Researcher: The surface this nanobody covers is a patch of helices and loops on RhaS, the bacterial L-rhamnose operon regulatory protein.

The target sequence is: MWLRENYRETLQVDKLAGTLNMAPSTLYKYFKKITTLSPLQYQKRLRLDEAQRLMLVEDCDVTEAALMVGYESANQFGREYKRLFGEPPRKNVVNIKTGRQ

The starting binder is: QWQLVESGGGLVQAGGSLRLSCTASGRTFSTDYLGWYRQTAGNEREWVAYIKPNLKARYADSVKGRFTISRDNAKNTVYLQMNSLKPEDTAVYYCAAIPVGRDRDGDPTFDISWGQGTPVTVSS

The predicted pose of the binder on its target:
């Protein structure tokens, strides 16, 4: 899907709708019907999944992961990460790595 | 008050090179993560590269192998060497200083400090 390949770029619903020759409101409704998420919510999910992968697989620290996936605020990254994964970023990574032992 | 000042931007032909510099005044950034970002009209700023105090660096996939970030703590300066430039590299480039602290839970407490930006135009 186009959004999975473009997760780091700002999603601009108007530009995508223009590319597909449809009104932005129509694109928004159609996308939400299929994915149960708005395009912006889906983009946030992709960014957070990649940040977690970077920390688990590539040994990035929390700051590195947040920067690489496009966050400019530690507070915003931490809140959104916790909302998706249930724990703050560092605690989540430590629990996953140690819980496998 | 302290400031970040970028320099080195300009107009260059595709295939050419530029070196951006960013110098801090009013504080040292020897313990900060330092980065370069870029922005085109109507879009969010895009991360390009960062470098840690221990000199570990990472790059966005779109610039890997062409751009090199480096730092000189004695001059309080971060650099971005941009080689093999392409028209899609055209943007306003911002340097960033990212002081990294931790709260009591060990989570980072940073806000990025930005320079004013330096325009780069790559003509075909």
């Amino acid at each position: 899907m186009w959004l999975r390949e473009n997760y780091r770029e700002t999603l601009q619903v108007d530009k995508l709708a223009g590319t597909l020759n449809m009104a932005p409101s129509t694109l928004y409704k159609y996308f939400k019907k299929i994915t149960t998420l708005s395009p912006l919510q889906y983009q946030k999910r992709l960014r957070l999944d990649e940040a977690q992968r970077l920390m688990l697989v590539e040994d990035c620290d929390v700051t590195e992961a947040a920067l690489m996936v496009g966050y400019e605020s530690a507070n915003q990254f931490g809140r959104e990460y916790k909302r998706l994964f249930g724990e703050p970023p560092r605690k989540n990574v430590v629990n996953i790595k140690t819980g496998r032992q | 008050q302290w400031q970040l000042v970028e320099s080195g931007g300009g107009l260059v032909q595709a295939g050419g090179s530029l070196r951006l510099s960013c110098t801090a005044s009013g504080r040292t950034f020897s313990t900060d993560y330092l980065g370069w970002y870029r922005q085109t009209a109507g879009n969010e700023r895009e991360w390009v590269a960062y470098i840690k105090p221990n000199l570990k660096a990472r790059y966005a996939d779109s610039v890997k192998g062409r751009f090199t970030i480096s730092r000189d703590n004695a001059k309080n300066t971060v650099y971005l060497q941009m080689n093999s430039l392409k028209p899609e590299d055209t943007a306003v480039y911002y340097c960033a200083a990212i002081p990294v602290g931790r709260d009591r839970d060990g989570d980072p407490t940073f806000d990025i400090s930005w320079g004013q930006g330096t325009p780069v135009t790559v003509s075909s």

What does the patch offer?

Modeller: Target Leu67 and Met68 provide nonpolar surface amid acidic Asp61, Glu64 and Glu72. Numbering is sequential along each chain, with no antibody scheme. All structures and binding effects here are computed, not measured.

Researcher: What happens with the swaps D107S and F110G in the binder's CDR3 loop?

Modeller: Asp107 grazes target Pro88, Pro89 and Arg90, while Phe110 rests against target Thr63, Ala66, Leu67, Ser73 and Ala74. Predicted affinity is far lower. No reliable pose emerges, perhaps because the ring is gone, though neither swap is isolated.

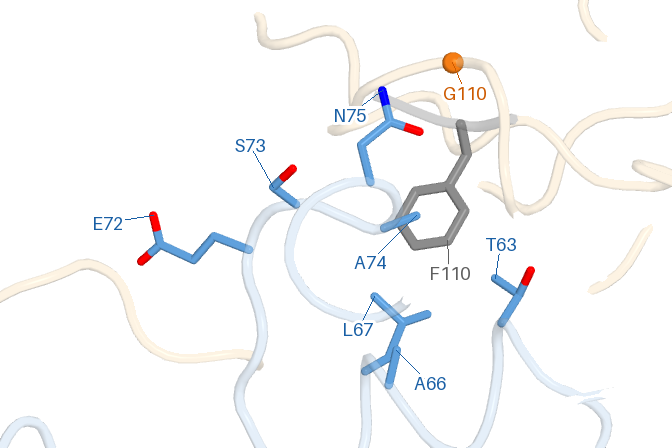
F110G near target Thr63, Leu67 and Ala74, with old side chains gray, new ones orange and target residues blue. Throughout, dashed lines are the polar contacts of just the one model drawn; some don't hold up in repeat predictions, and the text doesn't count them.

Researcher: And D107K with F110W?

Modeller: Replacing the same lightly touching aspartate and well-packed ring, this mutant is predicted to bind worse. Lys107 brushes target Asn75. Trp110 keeps the ring's partners, adds target Glu72 and hydrogen-bonds to target Thr63, so the contacts don't explain the drop.

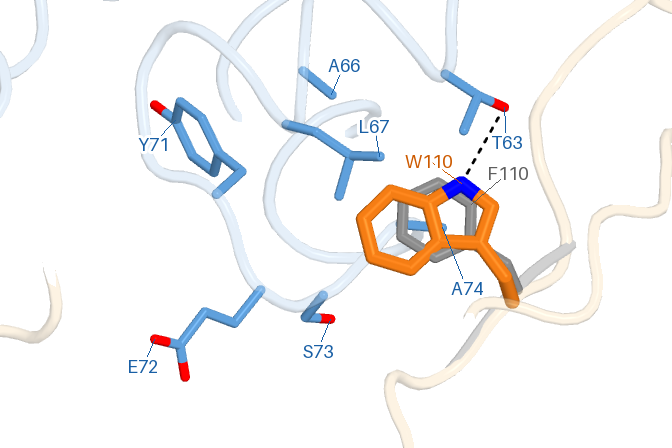
F110W beside target Thr63, Leu67 and Glu72.

Researcher: What about G106R?

Modeller: Gly106 just reaches target Arg90. The swap is predicted to be tolerated, without gain, so the start remains the running best. Arg106 touches Arg90 just as lightly, although binder Arg104 gains a backbone hydrogen bond to it and binder Asp107 meets target Pro89.

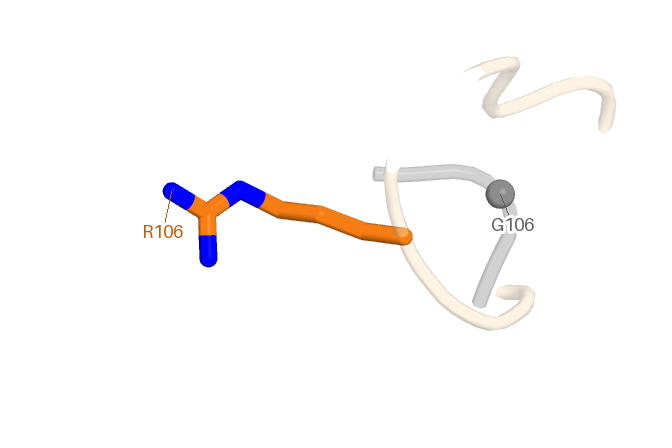
G106R, with no target residue near enough to draw.

Researcher: How about R58K with F110R?

Modeller: Binder Arg58 forms a salt bridge and hydrogen bond with target Glu58 and lies against target Cys60 and Met68; Phe110 covers the patch around target Leu67. The pair is predicted to be severely damaging. No dependable pose remains; a charge may suit that largely nonpolar patch poorly, but either swap could contribute.

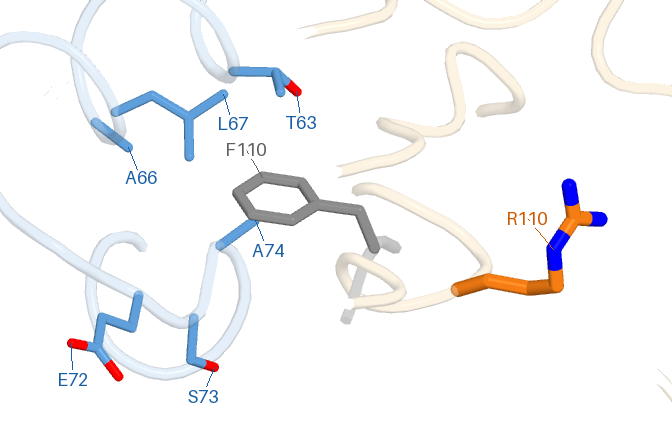
F110R by target Ala66, Leu67 and Ala74.

Researcher: And Y33F with F110T?

Modeller: Tyr33, in CDR1, hydrogen-bonds to target Asp61 and shares target Thr63 with Phe110. This mutant is predicted to bind much worse. Its placement is uncertain, plausibly because a bonding hydroxyl and a packing ring disappear together.

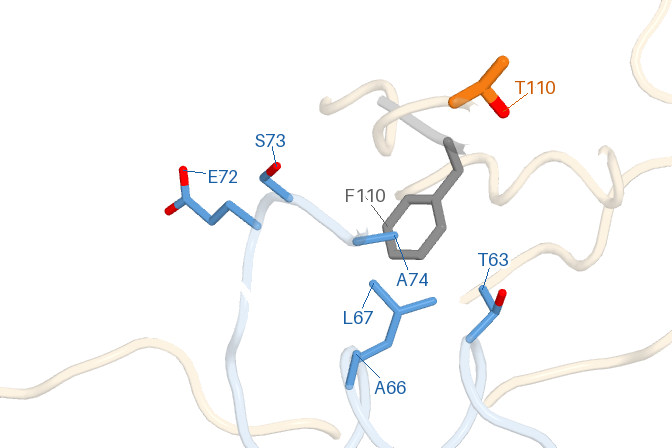
F110T near target Thr63, Ala66 and Leu67.

Researcher: What does F110L do alone?

Modeller: It replaces the ring spanning target Thr63, Leu67 and Ala74, and predicted affinity is lower. Leu110 only skims Ala74, suggesting that hydrophobicity without the ring's shape is insufficient.

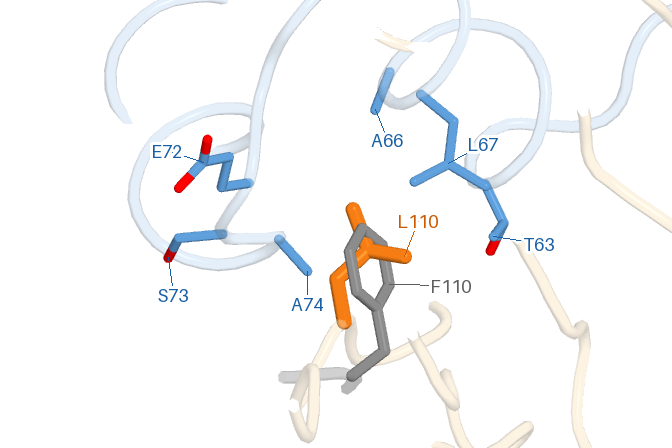
F110L alongside target Thr63, Leu67 and Ala74.

Researcher: And D107Y?

Modeller: Asp107 sits at the fringe of target Pro88, Pro89 and Arg90. The swap is predicted to be advantageous, and this mutant becomes the running best. Tyr107 lies against target Gly78 and Pro88, whose surfaces probably suit a flat ring. Binder Asp103 now packs against target Arg90, binder Gly106 hydrogen-bonds to it backbone to backbone, and binder Pro108 reaches target Ala74.

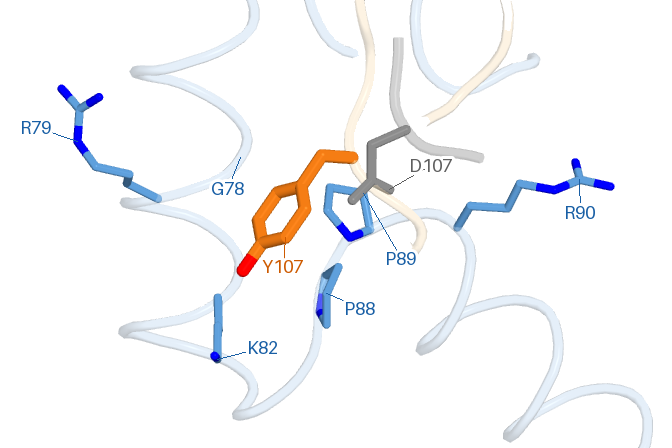
D107Y with target Gly78, Pro88 and Arg90.

Researcher: What follows from D103W with P108V?

Modeller: Asp103 makes a salt bridge with target Arg90, and Pro108 nestles against target Val62, Ala74 and Pro89. Predicted affinity is much lower. The binder cannot be placed reliably, possibly from losing both a charge pair and proline's rigidity.

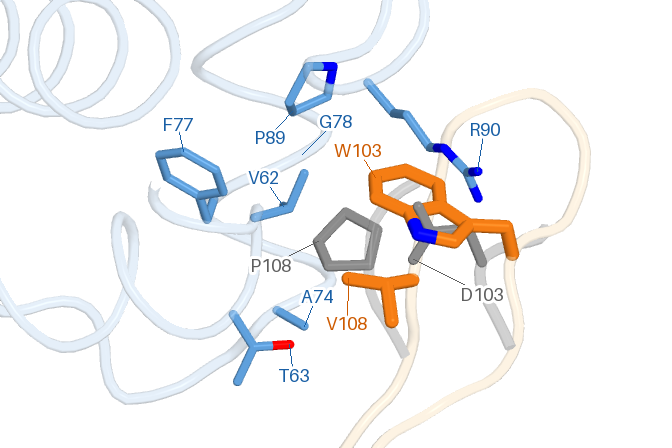
D103W and P108V near target Val62, Pro89 and Arg90.

Researcher: And Y107L with F110Y?

Modeller: Tyr107 covers target Gly78 and Pro88, and Phe110 the patch around target Leu67. The mutant is predicted to bind worse. In a shifted pose, Leu107 retains only Gly78 and Tyr110 has no stable partner. Binder Tyr37 gains a hold on Leu67, but binder Asp103 stops packing against target Arg90. Either swap could drive the shift.

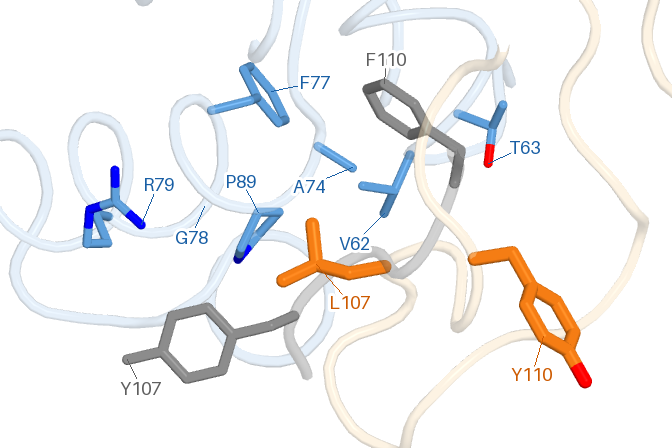
Y107L and F110Y among target Thr63, Ala74 and Gly78.

Researcher: What about G106V?

Modeller: Gly106 hydrogen-bonds to the backbone of target Arg90. The swap is predicted to be very damaging. Val106 lacks that bond and merely brushes target Pro88 and Pro89. Since arginine is tolerated here in the starting design, the problem may be valine's branching, or the loop's fit once Tyr107 is present.

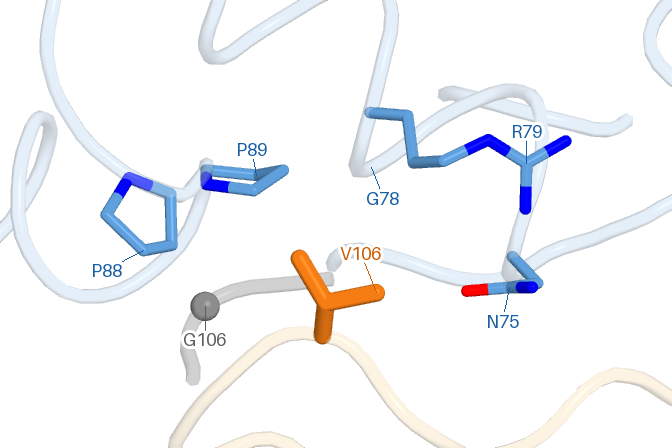
G106V near target Pro88 and Pro89, with the old binder overlaid on the new pose.

Researcher: And P108I?

Modeller: Pro108 fits against target Val62, Ala74 and Pro89. With isoleucine, predicted affinity is far lower. Ile108 only grazes target Thr63 and Ala74, and target Arg90 loses its packing with binder Asp103 and its bond to binder Gly106. Proline probably shapes the surrounding loop.

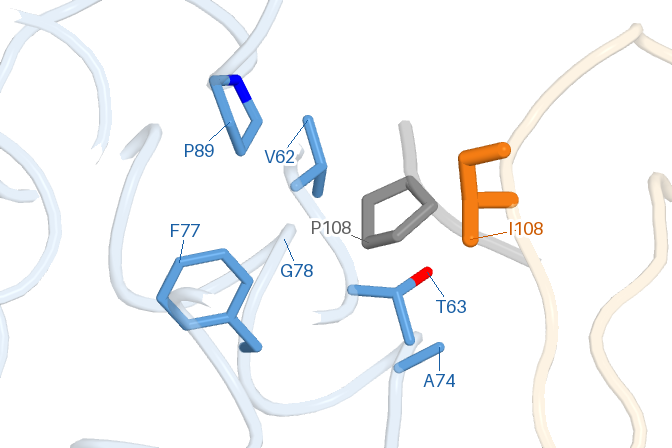
P108I beside target Val62, Ala74 and Pro89.

Researcher: How does D105S fare?

Modeller: Asp105 lightly touches target Pro88 and Lys91. Predicted affinity is essentially unchanged, and the swap is not kept. Ser105 makes the same faint contacts, suggesting the charge matters little.

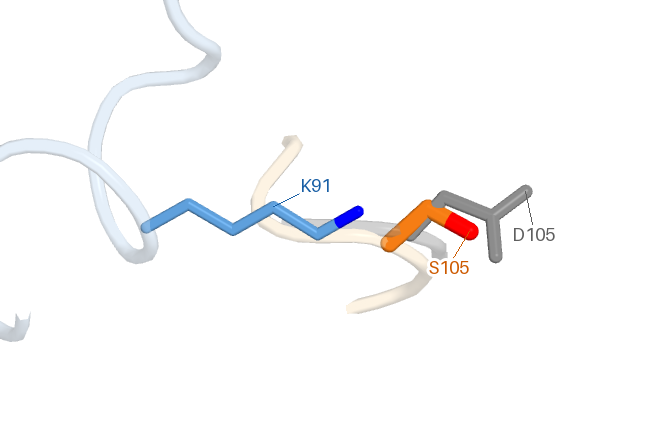
D105S next to target Lys91.

Researcher: What about N54D with T109S?

Modeller: Asn54, in CDR2, has no persistent target contact, and Thr109 skims target Ala74. This mutant is predicted to bind better and becomes the running best. Asp54 still lacks a partner and Ser109 still skims Ala74, so the contacts explain neither the gain nor which swap supplies it.

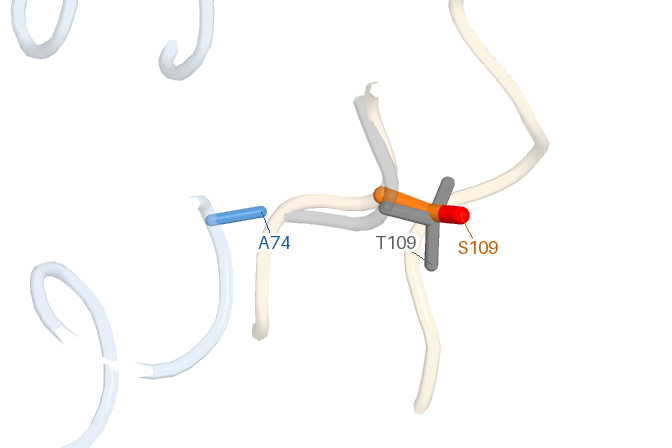
T109S beside target Ala74.

Researcher: And D105E?

Modeller: Asp105 remains at the edge of target Pro88 and Lys91. The swap is predicted to be neutral, leaving the running best unchanged. Glu105 only brushes Pro88, so extra length apparently finds nothing useful.

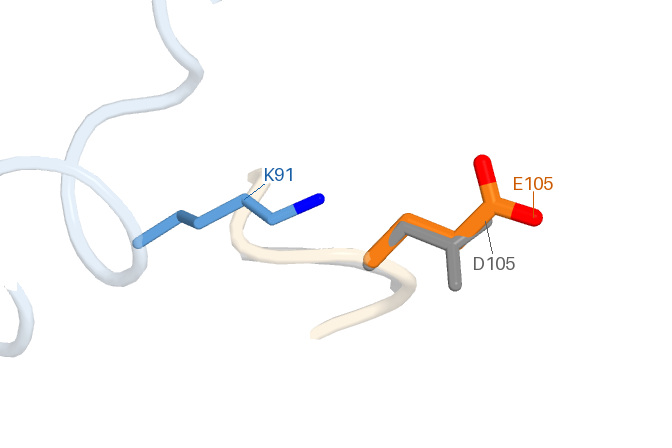
D105E near target Lys91.

Researcher: What if D105S comes with F110M?

Modeller: Asp105 has those same glancing contacts, while Phe110 lies across target Thr63, Leu67 and Ala74. The mutant is predicted to bind far worse. No trustworthy pose results. Because D105S alone is tolerated in an earlier background, replacing the rigid ring with flexible methionine is the likelier cause.

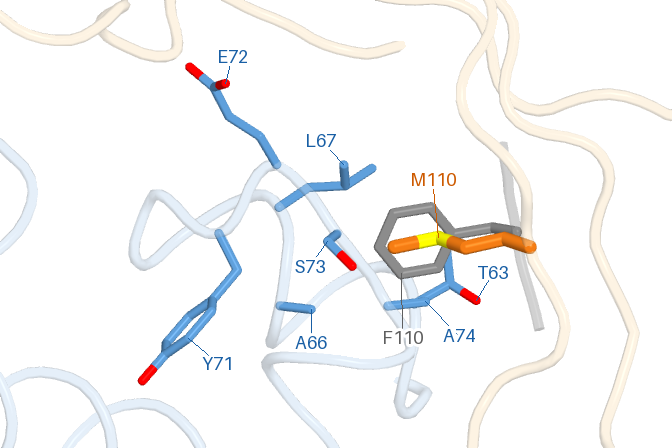
F110M by target Thr63, Leu67 and Ala74.

Researcher: And D103G with P108G?

Modeller: Asp103 pairs with target Arg90, and Pro108 contacts target Val62, Ala74, Phe77 and Pro89. Together the swaps are predicted to be highly damaging. Neither glycine holds a target contact, and the loop probably loosens, though their effects cannot be separated.

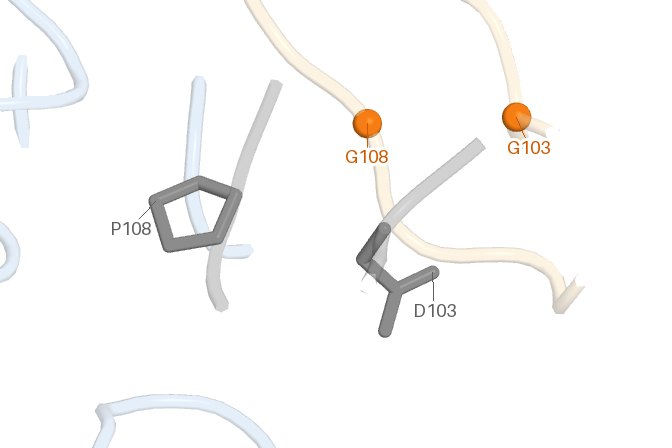
P108G and D103G, with the old binder overlaid on the new pose and no target residue near enough to draw.

Researcher: What does Y50H do?

Modeller: Tyr50, in CDR2, hydrogen-bonds to target Glu64 and leans on it and target Met68. Predicted affinity is higher, making this the running best. His50 preserves those contacts, binder Trp47 reaches target Leu67, and binder Arg58 moves its salt bridge from target Glu58 to Glu64. The smaller ring may let its neighbours settle closer.

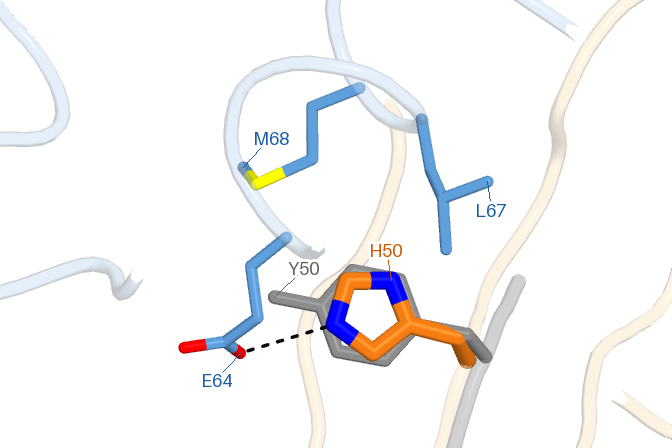
Y50H with target Glu64, Leu67 and Met68.

Researcher: Which design is best overall?

Modeller: The one carrying Y50H, N54D, D107Y and T109S, which is predicted to bind far better than the start, with a confidently modelled interface.

Its sequence is: QWQLVESGGGLVQAGGSLRLSCTASGRTFSTDYLGWYRQTAGNEREWVAHIKPDLKARYADSVKGRFTISRDNAKNTVYLQMNSLKPEDTAVYYCAAIPVGRDRDGYPSFDISWGQGTPVTVSS

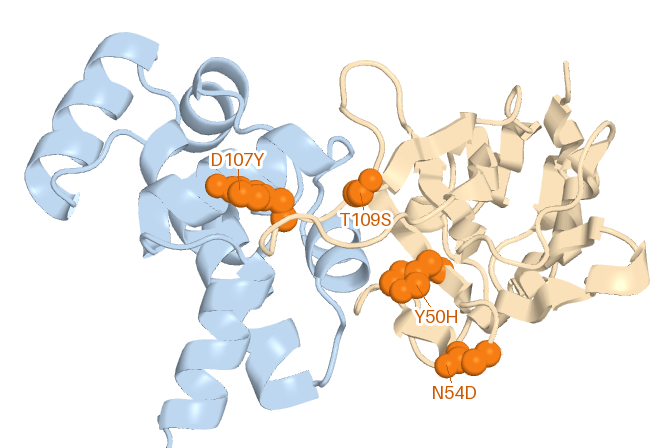
The whole final complex, with the target pale blue, the binder pale orange and side chains that differ from the start as orange spheres.

Researcher: So what does this target want from a binder?

Modeller: The predictions favor a closely fitted CDR3: Phe110 on the patch around target Leu67 and Ala74, Pro108 against target Val62 and Pro89, and aromatic Tyr107 over target Gly78 and Pro88. The binder's acidic Asp103 and Gly106 backbone hold target Arg90.

They also favor compact, hydrogen-bonding His50 beside target Glu64. Around it, binder Tyr33, Lys52 and Arg58 offer donors or positive charge to target Asp61 and Glu64, while binder Trp47 covers target Leu67 and Met68. Binder Asp54 and Ser109 are supported only as a pair, and position 105 accepts serine or glutamate.

The predictions disfavor valine at binder position 106 and every mutant here that replaces Pro108 or Phe110, even with another hydrophobic side chain.